# Editing a nanobody against a bacterial GNAT family acetyltransferase

The target, a bacterial GNAT family acetyltransferase: MEIRDVTSADIPAAVILWSRVGLTRPWNPPETDLQRALDGPTSTVLGAFDGERGLVGTAMVGHDGHRGWIYYLAVDSGHRSTGLGRQLMAAAETWLRAEGAVKVQLMIRSGNDAVLGFYDHLGYEDSDVQVRSKWLDR

The starting nanobody, numbered sequentially: QVQLQESGGGLVQPGGSLRLSCAASGFTFSLRKMRWYRQAPGEEREFVAFINNQGNATNYADSVKGRFTISRDNGKNTLYLQMNSLKPEDTAVYFCVAQDVLYGHSWGQGTQVTVSS

A model of the two together, with the target as the first chain:
Amino acid sequence: MEIRDVTSADIPAAVILWSRVGLTRPWNPPETDLQRALDGPTSTVLGAFDGERGLVGTAMVGHDGHRGWIYYLAVDSGHRSTGLGRQLMAAAETWLRAEGAVKVQLMIRSGNDAVLGFYDHLGYEDSDVQVRSKWLDR
Amino acid sequence: QVQLQESGGGLVQPGGSLRLSCAASGFTFSLRKMRWYRQAPGEEREFVAFINNQGNATNYADSVKGRFTISRDNGKNTLYLQMNSLKPEDTAVYFCVAQDVLYGHSWGQGTQVTVSS
């Protein structure tokens, strides 16, 4: 298992993986956002590559001058419970430390209590905040 | 073992130009995003420029935009920084940096650039 930056050549595989695990919708494909994350100095997308299966996991990681953020943590169903999610999170944290970040955050959809144990084990705590959103293109 | 060796620094008058090079070995250069940072005496390291693995996307600190150009030659495993219209505030040690998600970023030893006013 090799963990490295996703490149532009890996984008189609990443989008397929994200669609398969329910992270994207067909009418709002994320290729532009993925390319932007790859092409700037404050973000990247990590990939886990199986020699036979190709891309089997991702984590998008970035920082905004204040906090690190992780999005698009995805693990192929055949690699669940193998520790791959933990390895991707560790790599994202290593990257953020190298970027000078001192705190990393993520969001968990309401009702996804099954994933809370995973993040609790990695030392992620409830931030005691609400997230509010506004669409800027509608 | 990742190795990054900068060269091309030196003393230059204000308004002058220098081209920095960074020879890379010990990793697959064409798969790595690369950066230049700089550090003036008594200051923290400062981001200067970024280039993606293919060389077709770049980003610059506002202080150098329009004057500096980052580039790479993946066939020669070399990163470059063309520095034009140099100012005394550009005086610093310049570092070649390779992004590495497993071991943190890899840093070269640095090359001194001095712009005398």

Nothing here is measured in a lab: every structure and outcome is a computed prediction.

## Phenylalanine 50 to tyrosine, glutamine 54 to leucine

This candidate is predicted to be strongly deleterious, so the starting nanobody remains the working design. Binder Phe50, in CDR2, lies against target Asp39, Gly40 and Pro41, while binder Gln54 grazes target Ser8. An added hydroxyl may crowd that turn, but the candidate has no reliable pose in which to check.

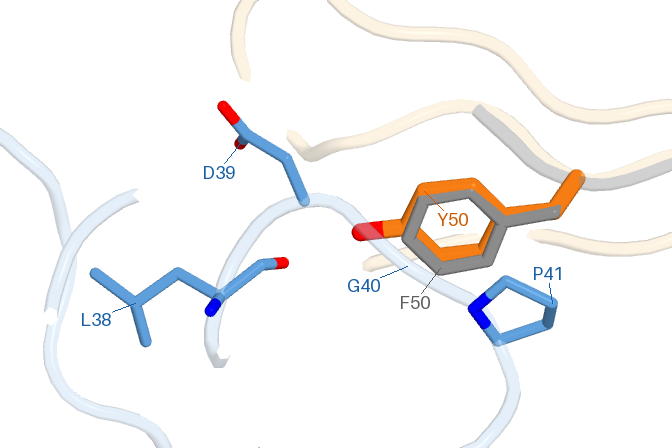
Phenylalanine 50 to tyrosine, overlaid on the earlier pose, with the old side chain gray, the new orange and target Leu38 to Pro41 blue. Each close-up shows one of several predicted models, with close polar atoms joined by dashes; the description keeps to bonds found in a majority of the models.

## Lysine 33 to arginine, glutamine 99 to glutamate, valine 101 to proline

Predicted affinity rises, and all three edits enter the working design. In CDR1, Lys33 hydrogen-bonds to target Thr44 and the Leu38 backbone. Arg33 keeps the Thr44 bond, trades Leu38 for the target's Gly40 and Ser43 backbones, and forms a salt bridge with target Asp5. Its broad guanidinium group can serve several acceptors at once.

In CDR3, Glu99 keeps glutamine's hydrogen bond to target Trp95 but loses the one to Asp5, whose negative charge it now faces. Of valine's target contacts, Ile3, Arg4 and Leu46, Pro101 retains only Leu46. Binder Gln54 also gains a hydrogen bond to target Ser8. Arginine plausibly drives the gain, though its effect is not isolated.

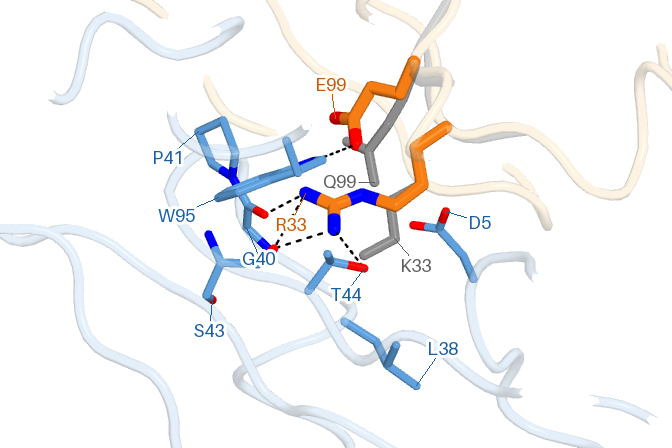
Lysine 33 to arginine and glutamine 99 to glutamate, near target Asp5, Thr44 and Trp95.

## Arginine 33 to asparagine, arginine 35 to tyrosine

The pair comes out far behind in the prediction and is dropped. Binder Arg35 hydrogen-bonds to the backbone of target Pro41 and pairs with target Glu99. Neutral replacements for both arginines cannot form their salt bridges, which may explain why no dependable pose emerges.

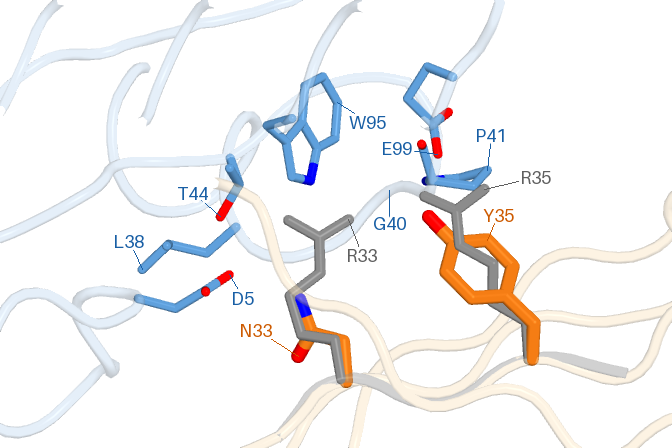
Arginine 33 to asparagine and arginine 35 to tyrosine, overlaid on the earlier pose near target Asp5, Pro41 and Glu99.

## Asparagine 53 to serine, histidine 105 to tyrosine

The predicted effect is positive, and both edits carry forward. Like histidine, Tyr105 in CDR3 touches target Ala98 and hydrogen-bonds to target Glu99, but it also rests against that glutamate. Binder Ser53 loosens asparagine's contact with target Thr7. The larger ring may cover the target helix better, although either edit could contribute.

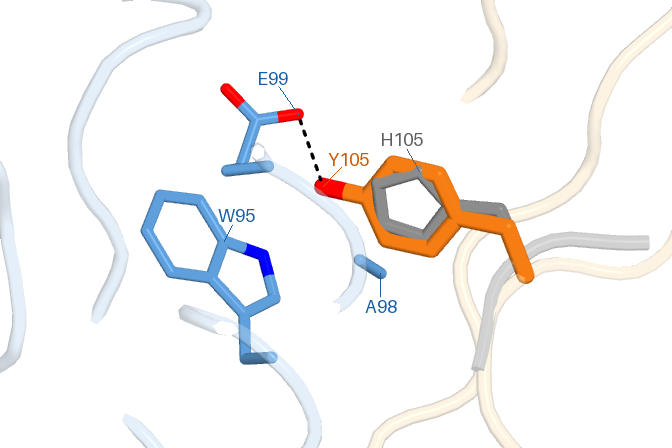
Histidine 105 to tyrosine, beside target Trp95, Ala98 and Glu99.

## Arginine 33 to lysine, tyrosine 103 to arginine

Predicted affinity falls sharply, and the working design stands. Binder Tyr103 only brushes target Thr94, so suspicion rests on position 33, although the new pose is uncertain. Lysine, tolerated in the starting nanobody, keeps the charge but probably cannot reproduce arginine's hydrogen bonds.

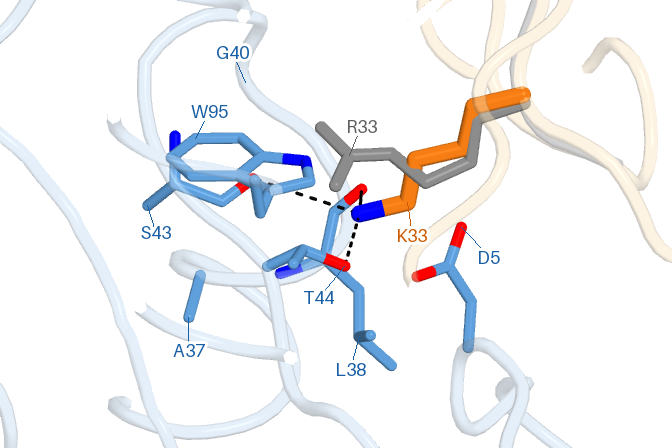
Arginine 33 to lysine, near target Asp5, Gly40 and Thr44.

## Asparagine 52 to serine, leucine 102 to phenylalanine, tyrosine 105 to arginine

This candidate is far inferior by the score and is set aside. It alters binder residues at separate patches: Asn52 hydrogen-bonds to target Asp39, Leu102 meets target Ile3, and Tyr105 covers target Ala98 and Glu99. Without a trustworthy pose, contacts cannot assign the loss.

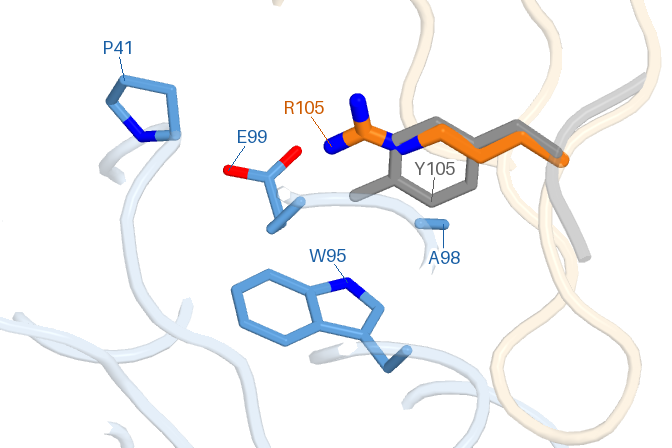
Tyrosine 105 to arginine, overlaid on the earlier pose near target Ala98 and Glu99.

## Phenylalanine 50 to tryptophan, serine 53 to leucine

A large drop in predicted affinity rules out this pair. Both CDR2 side chains grow, and the model cannot place the nanobody with confidence. Tryptophan may be too bulky where phenylalanine fits against target Gly40 and Pro41, or leucine may crowd target Thr7.

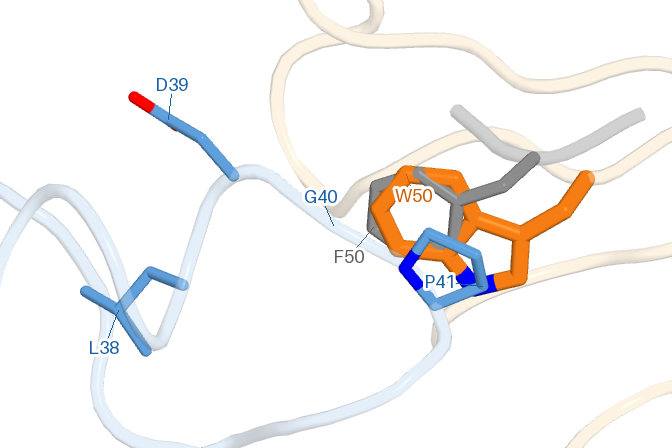
Phenylalanine 50 to tryptophan, beside target Asp39, Gly40 and Pro41.

## Arginine 33 to glutamine, asparagine 59 to leucine

The predicted effect is strongly negative, and neither edit is kept. Glutamine can donate hydrogen bonds but lacks arginine's reach and its charge for target Asp5. Leucine replaces a binder residue that touches target Pro41. The new contacts are unresolved, and either change could matter.

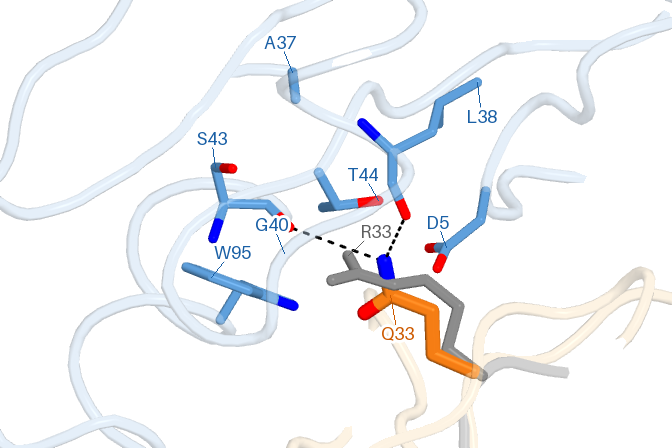
Arginine 33 to glutamine, near target Asp5, Ser43 and Thr44.

## Aspartate 100 to histidine, leucine 102 to serine

These CDR3 edits come out behind in the prediction and are discarded. Binder Asp100 skims target Thr94, whereas His100 finds no consistent partner. Binder Ser102 only grazes target Ile3 and Thr94, suggesting that a small polar residue cannot replace leucine's hydrophobic packing against Ile3.

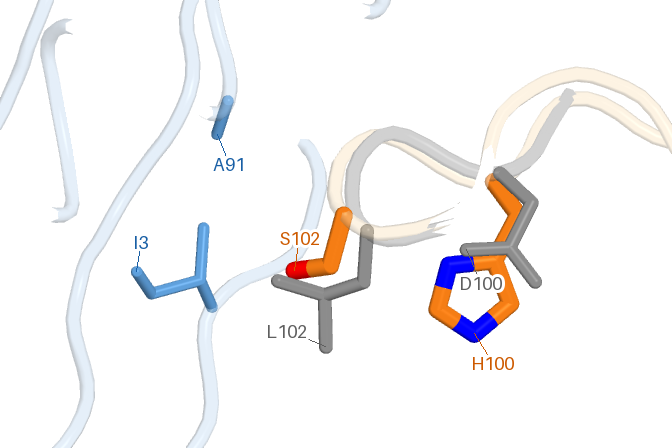
Leucine 102 to serine and aspartate 100 to histidine, with target Ile3 and Ala91.

## Arginine 33 to lysine, glutamate 99 to threonine

Predicted affinity falls steeply, leaving the working design unchanged. Threonine removes the binder's negative charge near target Asp5, which might seem helpful. Any relief is apparently outweighed by disturbing Arg33's network or the hydrogen bond to target Trp95, though the pose is too uncertain to tell.

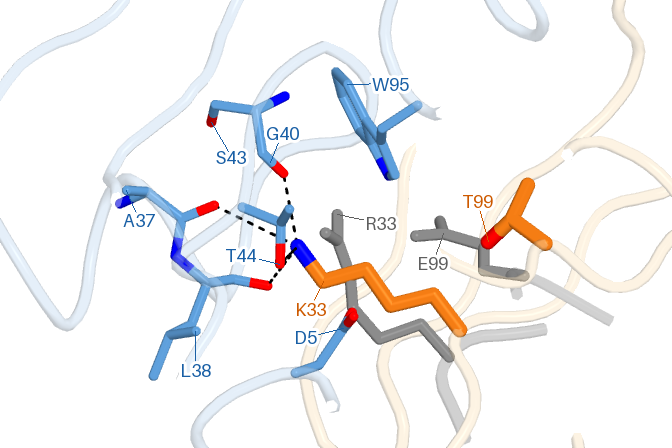
Arginine 33 to lysine and glutamate 99 to threonine, near target Asp5, Thr44 and Trp95.

## Leucine 31 to tyrosine, phenylalanine 50 to tyrosine

By the score, this candidate is much inferior, and it is not adopted. Binder Leu31 lies against target Arg4, where a ring may fit poorly. Both candidates containing Tyr50 lack a reliable pose, hinting that its hydroxyl is unwelcome, but each carries another edit.

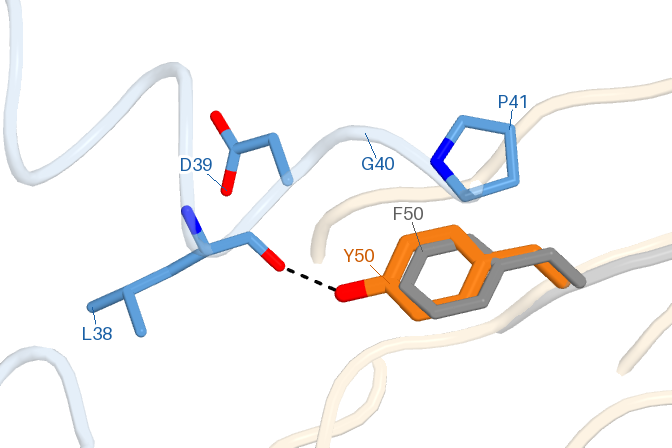
Phenylalanine 50 to tyrosine, beside target Asp39, Gly40 and Pro41.

## Leucine 31 to valine, tyrosine 103 to glycine

Together these edits are predicted to be highly deleterious and are left behind. The shorter valine may not reach target Arg4. Glycine gives up only a faint contact with target Thr94, but could make CDR3 more flexible. No credible pose distinguishes these explanations.

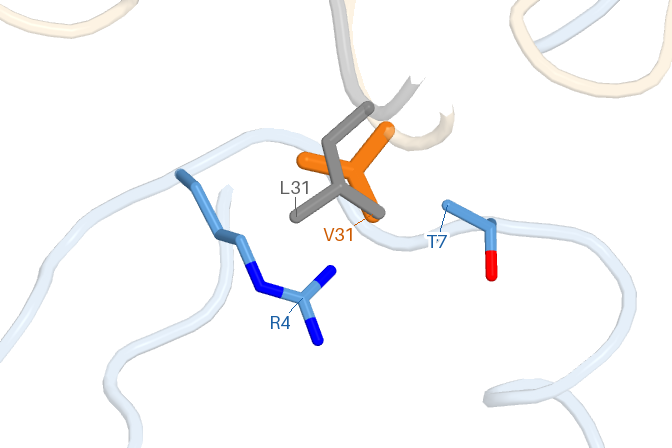
Leucine 31 to valine, near target Arg4 and Thr7.

## Arginine 35 to phenylalanine, phenylalanine 50 to histidine

The prediction puts this candidate far behind, so the working design holds. Both original binder residues press against target Pro41. Phe35 cannot form the salt bridge to target Glu99, and His50 offers a smaller, more polar ring, plausible reasons why the pose becomes uncertain.

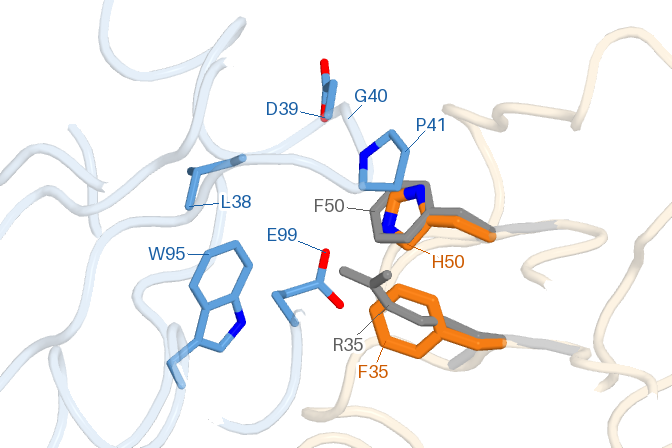
Arginine 35 to phenylalanine and phenylalanine 50 to histidine, overlaid on the earlier pose near target Pro41 and Glu99.

## Arginine 33 to glycine, serine 53 to tyrosine

With a large negative predicted effect, this pair is rejected. Glycine removes the whole side chain linking the binder to target Asp5, Gly40, Ser43 and Thr44, while tyrosine adds bulk near target Thr7. The lost arginine seems the likelier cause, though no firm pose confirms it.

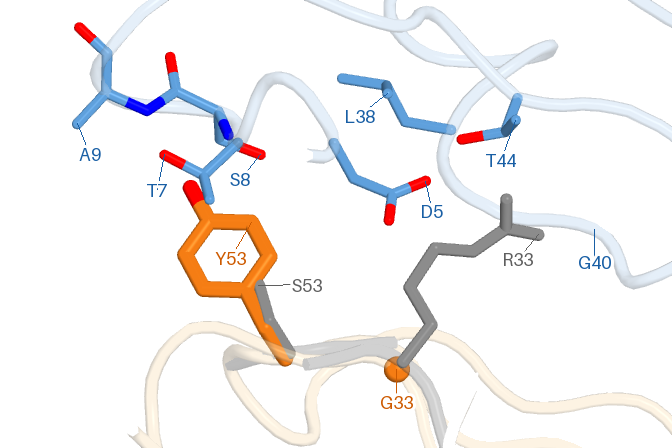
Arginine 33 to glycine and serine 53 to tyrosine, overlaid on the earlier pose near target Asp5, Thr7 and Thr44.

## Leucine 102 to tyrosine, tyrosine 103 to arginine

This candidate is predicted to be beneficial and becomes the working design. Binder Tyr102 preserves leucine's packing against target Ile3 and adds a hydrogen bond to its backbone. Binder Arg103, like the tyrosine before it, hardly meets target Thr94, and binder Pro101 loses contact with target Leu46. The new bond may explain the gain, but Tyr102 is not tested alone.

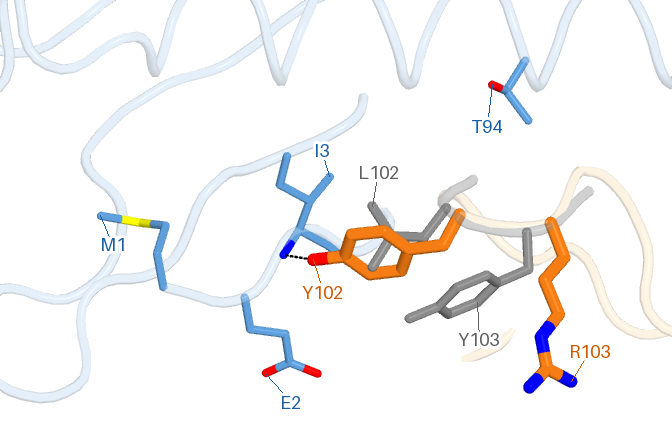
Leucine 102 to tyrosine and tyrosine 103 to arginine, near target Ile3 and Thr94.

## Arginine 33 to lysine, tyrosine 102 to leucine, arginine 103 to lysine

Predicted affinity falls a long way, and none of these edits is retained. Leucine lacks the hydroxyl to bond with target Ile3. As in the other candidates that restore binder Lys33, no convincing pose appears, which again points toward a need for arginine.

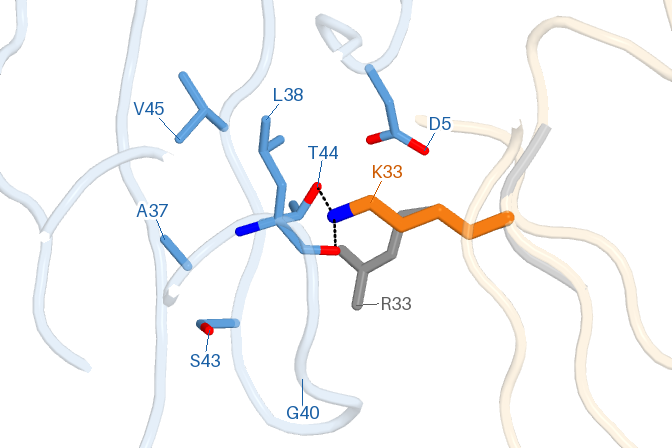
Arginine 33 to lysine, near target Asp5, Gly40 and Thr44.

## The resulting design

The best design overall: QVQLQESGGGLVQPGGSLRLSCAASGFTFSLRRMRWYRQAPGEEREFVAFINSQGNATNYADSVKGRFTISRDNGKNTLYLQMNSLKPEDTAVYFCVAEDPYRGYSWGQGTQVTVSS

It carries Arg33, Ser53, Glu99, Pro101, Tyr102, Arg103 and Tyr105. It comes out far ahead of the starting nanobody in the prediction, with moderate confidence in its modelled interface.

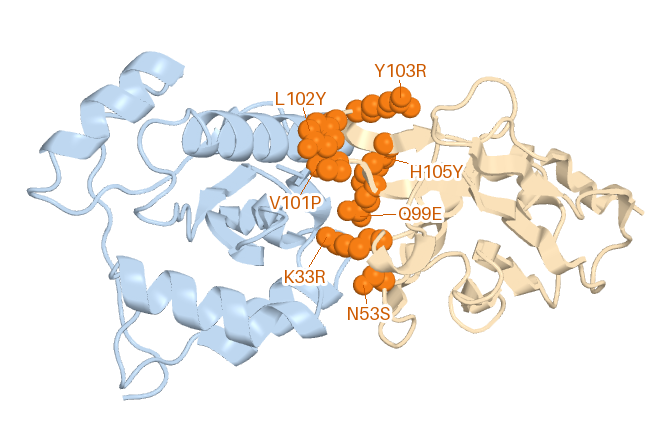
The final complex, with the target pale blue, the binder pale orange and side chains that differ from the start as orange spheres.

## What this target wants from a binder

The predictions favor arginines at binder positions 33 and 35, pairing with target Asp5 and Glu99 and bonding to the target backbone at Gly40, Pro41 and Ser43. Binder Phe47, Phe50 and Asn59 gather around target Pro41, binder Asn52 bonds to target Asp39, and binder Leu31 meets target Arg4. In CDR3, they favor side chains that both pack and hydrogen-bond: Tyr102 at target Ile3, and Tyr105 at target Ala98 and Glu99.

They disfavor replacing Arg33, even with lysine, putting an aromatic ring at 35, making Phe50 larger or more polar, replacing Leu31, and shrinking position 102 to serine. Because every candidate combines edits, these preferences for individual positions remain inferences.